# Design review: a minibinder against Na(+)-translocating NADH-quinone reductase subunit F

Target sequence: MEFTEEELHYMAMNFIGEELQKMGFEFLAVNSKLKKHPQFVTYKKNEKNIFVLVQASLPPDDYTRLPAIASKMVAHAREQDARVWFAGVGITHADDLSRKPVKGEAYKLLFNGFNFLS

Starting binder: SKTIVWFFFIDDPDDDDEDDGIAIIMTLEKLLSKPFELIGIEYAVREARGKRYLQTFLYIKLDGKNYLAIYAVELPN

Predicted structure:
Amino acid sequence: MEFTEEELHYMAMNFIGEELQKMGFEFLAVNSKLKKHPQFVTYKKNEKNIFVLVQASLPPDDYTRLPAIASKMVAHAREQDARVWFAGVGITHADDLSRKPVKGEAYKLLFNGFNFLS
Amino acid sequence: SKTIVWFFFIDDPDDDDEDDGIAIIMTLEKLLSKPFELIGIEYAVREARGKRYLQTFLYIKLDGKNYLAIYAVELPN
Repeated sequence: MEFTEEELHYMAMNFIGEELQKMGFEFLAVNSKLKKHPQFVTYKKNEKNIFVLVQASLPPDDYTRLPAIASKMVAHAREQDARVWFAGVGITHADDLSRKPVKGEAYKLLFNGFNFLS
Repeated sequence: SKTIVWFFFIDDPDDDDEDDGIAIIMTLEKLLSKPFELIGIEYAVREARGKRYLQTFLYIKLDGKNYLAIYAVELPN
């Protein structure tokens, strides 16, 4: 059985949220609904807040491609004196990077680090 | 180490609640103390950044709303 678009979004957000927590960030906001942005607003003492965009992609899509809303988000964050990071997450079957993930089978998350948009 | 659970509200097409799309974060122990109804469980091994995790997907109902609760436990090498 295939994952739904919502499930894939949540899998990516769960992963990136864990990564952000490991980096010492706290969350001021978490938006998990599809098409709502940013997915996270982070806080860390003595640093600007960060608006974090998270996008799940399936093969053959390029998981590093910036989302269409990236420039709008940078403008919005500038008004709030905040930074914008992008976390592109590819989700594939573990056995073959060109295959979509399947429920109950091992899967792989592809993540090349945050892209600092501002 | 404490296992952190991410709650994702599952959209209902007819639901117009402003709480939609807000994720909740809590420990697994706190989740298990709540009076939720378990609807389903799925498991998968997640491979990311050179590590393997057992990913658990809990489909639950709490206070009349449906959630997907996700947590991961790192697998030994």

All structures and binding outcomes here are computed predictions, and none has been measured.

## Round 1: A44→K

Once A44→K is introduced, the design is predicted to bind far more weakly, so the start remains the working design. Binder A44, in strand 3, rests against target Y107, and the variant yields no reliable complex. A long, charged lysine probably fits poorly where a methyl group meets that ring.

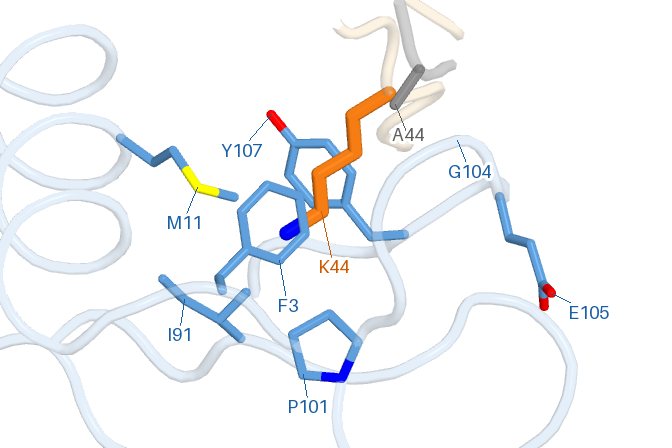
A44→K overlaid on the earlier pose, with the old side chain gray, the new one orange and target residues, including Y107, blue. The close-ups each come from a single predicted structure, whose polar contacts are dashed; the text follows the consensus of the predictions, so the two can differ.

## Round 2: I10→M, D11→R, I70→R

Together, I10→M, D11→R and I70→R are expected to weaken the complex greatly and are dropped. Binder loop residues I10 and D11 lie near target E6, while I70 in strand 5 packs against target Y10 and N14. Burying a charge there may be costly, but no dependable pose emerges and no mutation is isolated.

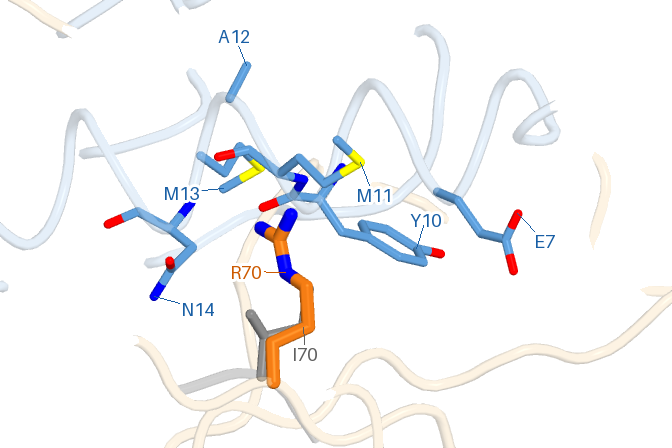
I70→R overlaid on the earlier pose, near target Y10, M11 and N14.

## Round 3: I10→L, D11→Q, A72→R

For the I10→L, D11→Q and A72→R variant, predicted binding is far weaker than that of the working design, which stays. The same loop changes, along with strand 5 residue A72, which grazes target E18. Arginine might crowd that spot despite its complementary charge, though the variant cannot be placed reliably.

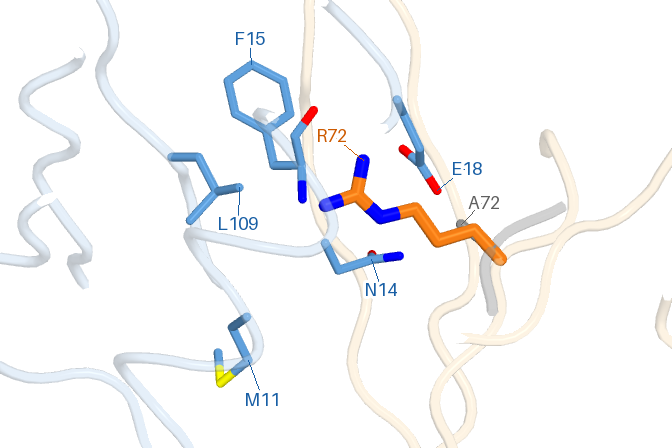
A72→R overlaid on the earlier pose, near target N14, F15 and E18.

## Round 4: L68→F

Once L68→F is introduced, modelled binding is neither tighter nor weaker, and leucine stays. The larger ring in strand 5 turns a glancing contact with target E7 and Y10 into packing, and binder Y59 gains a hydrogen bond to target K103. The added contact brings no evident benefit.

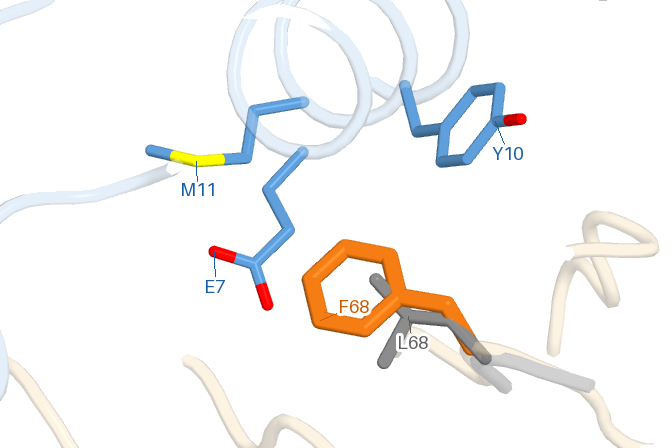
L68→F beside target E7, Y10 and M11.

## Round 5: A72→S

A72→S is expected to strengthen the complex and joins the working design. Alanine brushes target E18, and serine also reaches target N14, so a small hydroxyl plausibly suits this polar spot. The benefit may also be indirect: binder Y43 gains a backbone hydrogen bond with target G104, while binder R46 and A48 settle against target F15 and L109, respectively.

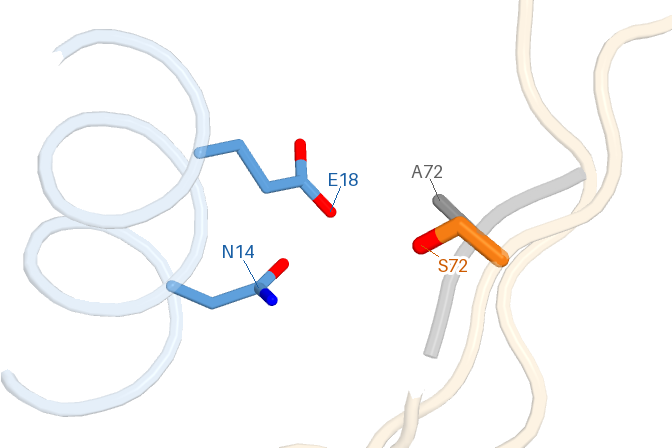
A72→S beside target N14 and E18.

## Round 6: F9→P, Y43→E, R46→M

With F9→P, Y43→E and R46→M, predicted binding is on par with the working design, which stays. Proline preserves strand 1's backbone hydrogen bond to target Y10, while glutamate loses the one to target G104. Methionine still lies against target Y107 and L109 but gives up arginine's polar links to target N14 and E18. Gains and losses could be cancelling.

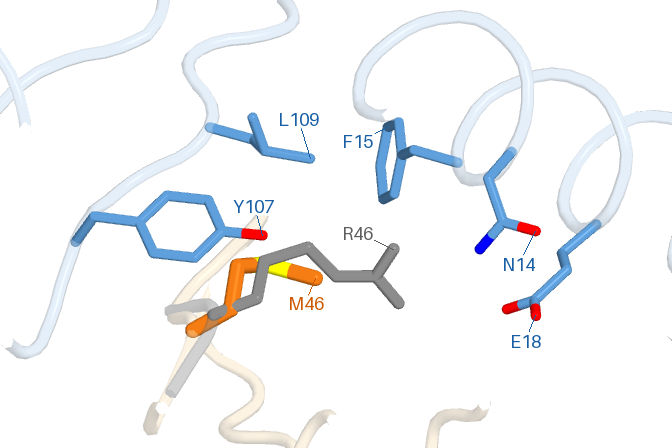
R46→M among target N14, E18, Y107 and L109.

## Round 7: I22→N

Once I22→N is introduced, the design is predicted to bind more tightly, and the mutation is kept. Either loop residue only skims target V30 and S32, with asparagine also near target N31. Neighbouring binder A23 gains a backbone hydrogen bond with target V30, suggesting a better seated loop.

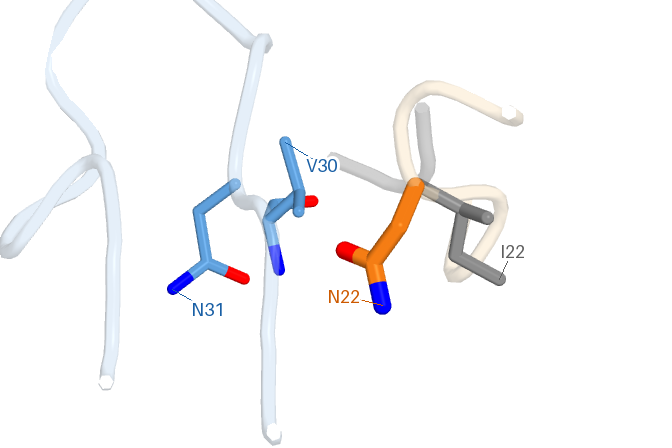
I22→N beside target V30 and N31.

## Round 8: F9→P, D11→P, N22→I

F9→P, D11→P and N22→I are together expected to strengthen the complex, and all carry forward, restoring I22. Binder P9 keeps the backbone bond to target Y10, while P11 removes both a hydrogen bond and a like-charge pairing with target E6. Binder D19 and D20 gain backbone hydrogen bonds to target K33 and N31. Less repulsion and a stiffer loop are plausible causes, though no single mutation can be credited.

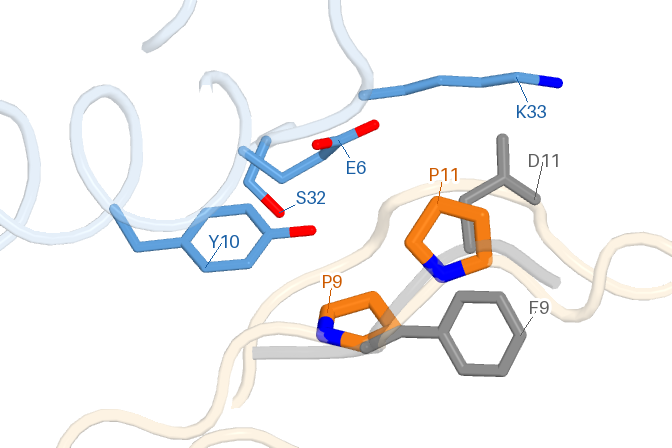
F9→P and D11→P near target E6, Y10, S32 and K33.

## Round 9: Y43→V, R46→K, I70→M

The Y43→V, R46→K and I70→M variant is on par with the working design in computed binding and is set aside. Position 43 remains marginal, and methionine adds contact with target M11. Lysine retains packing against target Y107 and L109 but, despite its charge, does not reproduce the salt bridge to target E18.

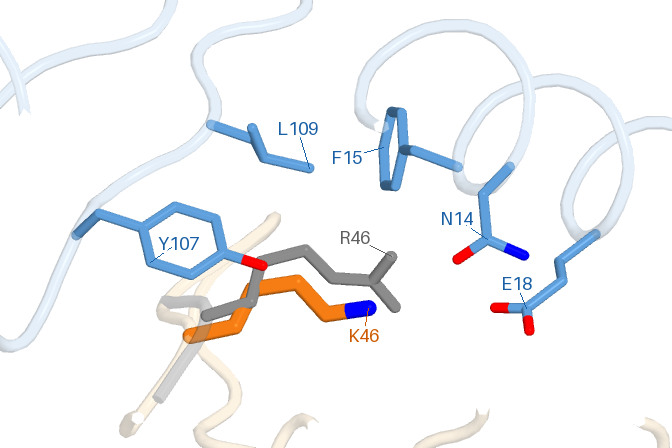
R46→K among target N14, E18, Y107 and L109.

## Round 10: R49→D

Once R49→D is introduced, predicted binding is about the same, and arginine stays. In its loop, binder R49 covers target F15 and F111 and forms a salt bridge with target E19. Aspartate makes no lasting contact, so those interactions appear to contribute little overall.

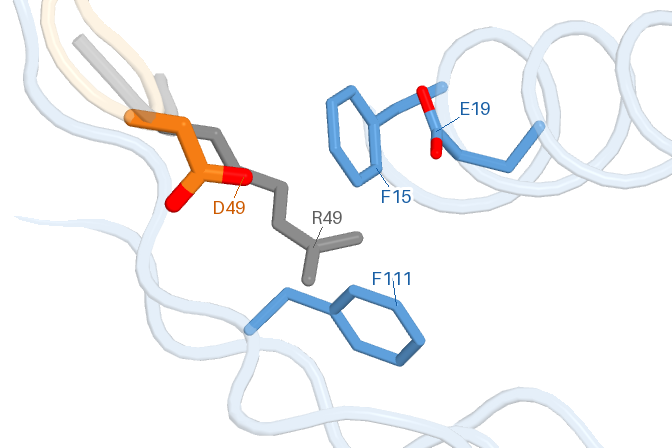
R49→D near target F15, E19 and F111.

## Round 11: F8→M, R49→I, Q55→M

F8→M, R49→I and Q55→M are expected to weaken the complex severely and are discarded. No credible pose results. The set removes the strand 1 ring lying against target Y10, M13, N14 and S32, and the strand 4 amide bonded to target N14 and Y107. Since position 49 tolerates aspartate, these losses are the likelier causes.

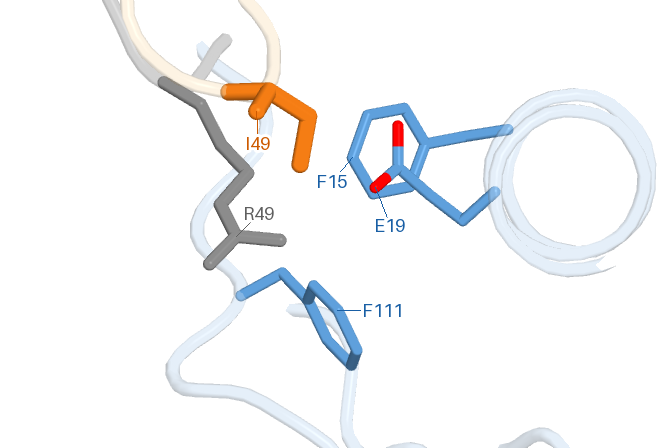
R49→I overlaid on the earlier pose, near target F15, E19 and F111.

## Round 12: P9→S, R46→F, N66→T

With P9→S, R46→F and N66→T, modelled binding is far weaker than that of the working design, which stands. Serine keeps the backbone bond to target Y10, and position 66 makes no stable contact. Phenylalanine preserves arginine's packing without its polar bonds, while binder D20 and A23 lose backbone bonds to target N31 and V30. A looser loop or an awkward ring could be responsible.

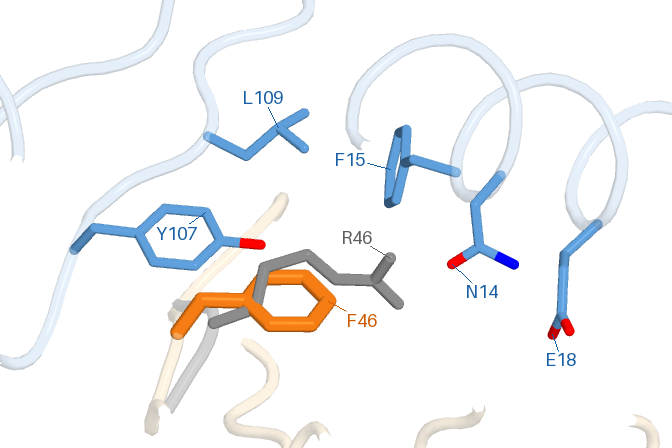
R46→F among target F15, E18, Y107 and L109.

## Round 13: V45→I

Once V45→I is introduced, the design is predicted to bind neither more tightly nor more weakly, so valine stays. Both residues touch target A106 and pair with the backbone of target Y107. Either β-branched side chain seems to suit this strand pairing.

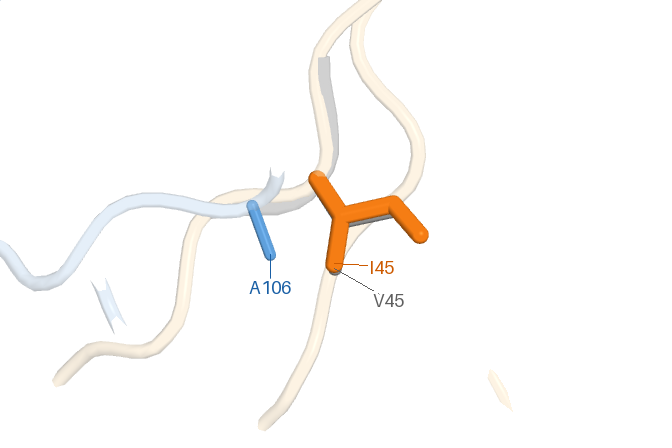
V45→I beside target A106.

## Round 14: Y59→F

Y59→F is expected to leave the strength of the complex essentially unchanged and is not adopted. Removing the hydroxyl in strand 4 removes its hydrogen bond to target E7. That bond appears dispensable, perhaps because water can satisfy the glutamate instead.

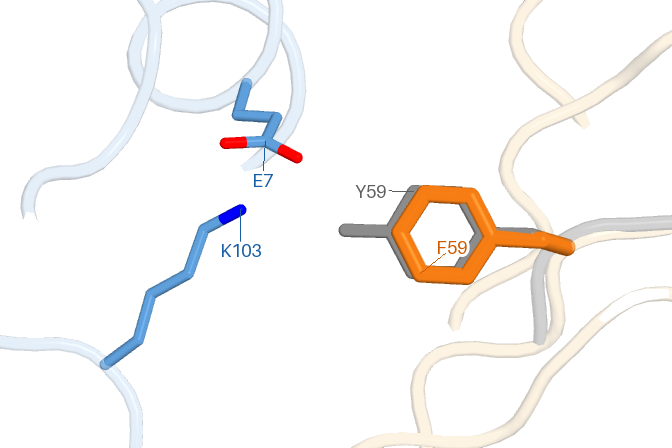
Y59→F near target E7 and K103.

## Round 15: W6→E, P11→V, G21→N

For W6→E, P11→V and G21→N, predicted binding falls far below that of the working design, which is retained. Binder W6 covers target G17, F27 and F40, a nonpolar patch ill suited to glutamate. Binder G21 bonds to target S32, possibly in a shape that favors glycine, while P11 only grazes target Y10. With no trustworthy pose, the causes remain unresolved.

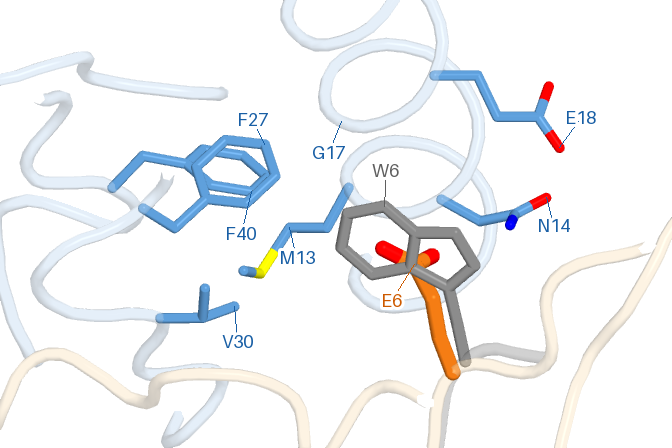
W6→E overlaid on the earlier pose, near target G17, F27 and F40.

## Round 16: F8→Y, P9→A, E47→R

Once F8→Y, P9→A and E47→R are introduced, computed binding becomes far weaker, and none is kept. Tyrosine may bury a hydroxyl near target M13, and alanine frees the backbone. Binder E47 lies against target K108, which could repel arginine. These are untested explanations, as the variant has no convincing pose.

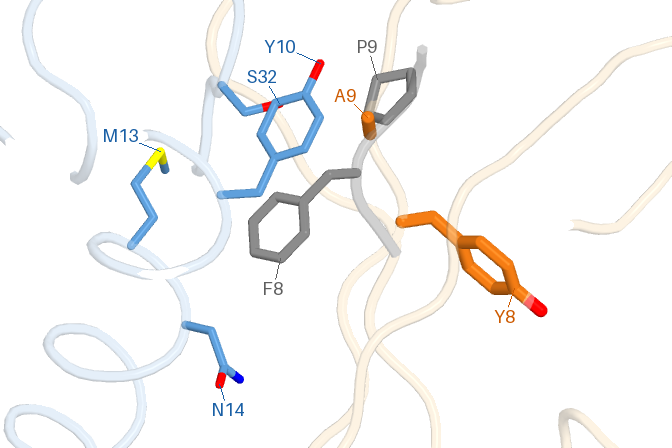
F8→Y and P9→A overlaid on the earlier pose, near target Y10, M13, N14 and S32.

## Round 17: F8→M

F8→M alone is expected to weaken the complex greatly, so phenylalanine stays. Methionine still meets target Y10, M13, N14 and S32, although binder D20 loses its bond to target N31. The contacts explain little, but a flat, rigid ring probably fills this site better. This mutation could also account for round 11.

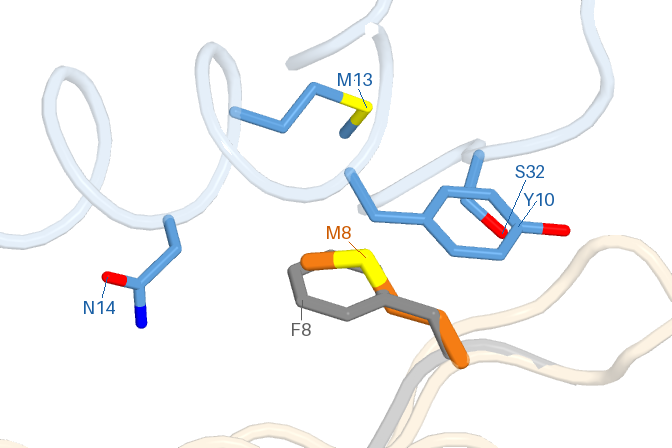
F8→M among target Y10, M13, N14 and S32.

## Round 18: I10→Y, Y43→R, A48→Y

The I10→Y, Y43→R and A48→Y variant has far weaker predicted binding than the working design and is dropped. Binder I10 and Y43 hardly reach the target, whereas A48 nestles against target F15 and L109. Crowding there is a reasonable guess, unconfirmed without a reliable pose or a single mutant.

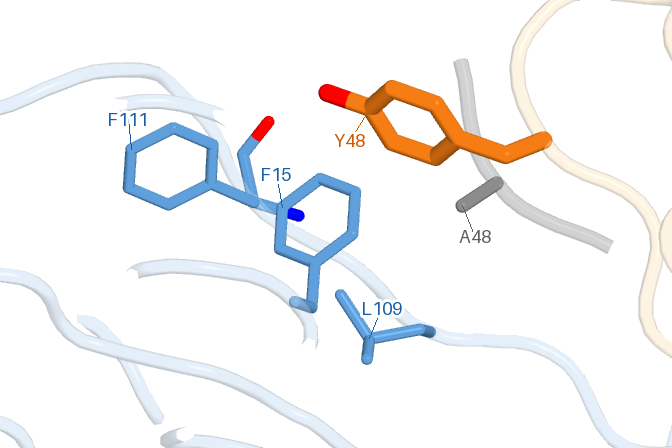
A48→Y overlaid on the earlier pose, near target F15, L109 and F111.

## Round 19: A23→L, R46→L, Y59→H

Once A23→L, R46→L and Y59→H are introduced, predicted binding becomes weaker, and the working design stands. Binder L23 reaches target F27 but loses its backbone bond with target V30, and binder G21 switches partners from target S32 to V30. The other mutations shed polar bonds to target N14, E18 and E7. Similar losses are tolerated in earlier rounds, which casts suspicion on the shifted loop.

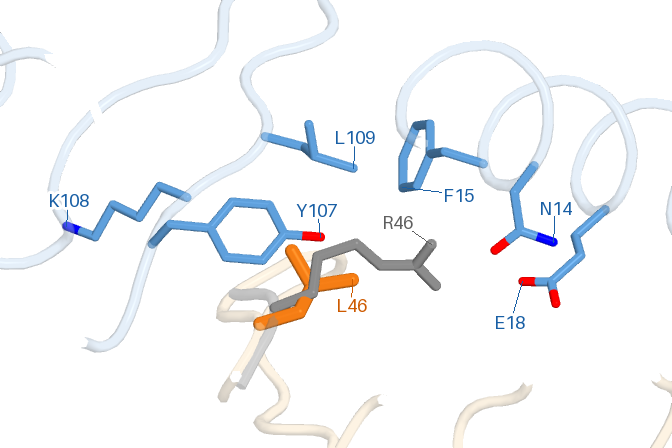
R46→L among target N14, E18, Y107 and L109.

## The resulting design

The round 8 design ranks highest, with far better predicted binding than the start and a confidently modelled interface. It differs from the start by F9→P, D11→P and A72→S.

Final binder: SKTIVWFFPIPDPDDDDEDDGIAIIMTLEKLLSKPFELIGIEYAVREARGKRYLQTFLYIKLDGKNYLAIYSVELPN

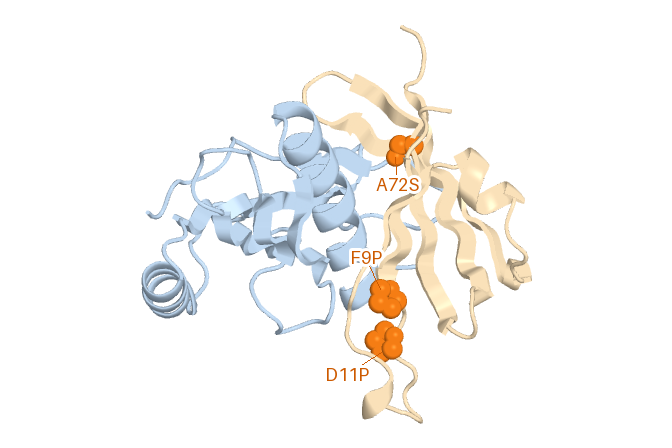
The final complex, with the target pale blue, the binder pale orange and side chains that differ from the start as orange spheres.

## What this target wants

The predictions favor aromatic anchors on binder strand 1. The clearest case is F8, against the target helix bearing Y10, M13 and N14. Binder W6 over target G17, F27 and F40 probably matters too, though it changes only alongside other residues.

They also favor backbone pairing, of binder V45 and E47 with target Y107 and L109, and of binder loop 19–23 with target V30 to K33. Small side chains appear to suit binder positions 21, 23, 44 and 48, with direct evidence only at 44. Serine is preferred to alanine at binder position 72, and prolines at 9 and 11 do well in combination.

At binder position 46, a long, flexible side chain across target Y107 and L109 seems more important than a salt bridge. The polar contacts of binder R49 and Y59 each look optional, and extra bulk at 45 or 68 brings no predicted gain. The changes to avoid are methionine at 8, lysine at 44 and, more tentatively, charge at 6 or 70 and large side chains at 23, 48 or 72.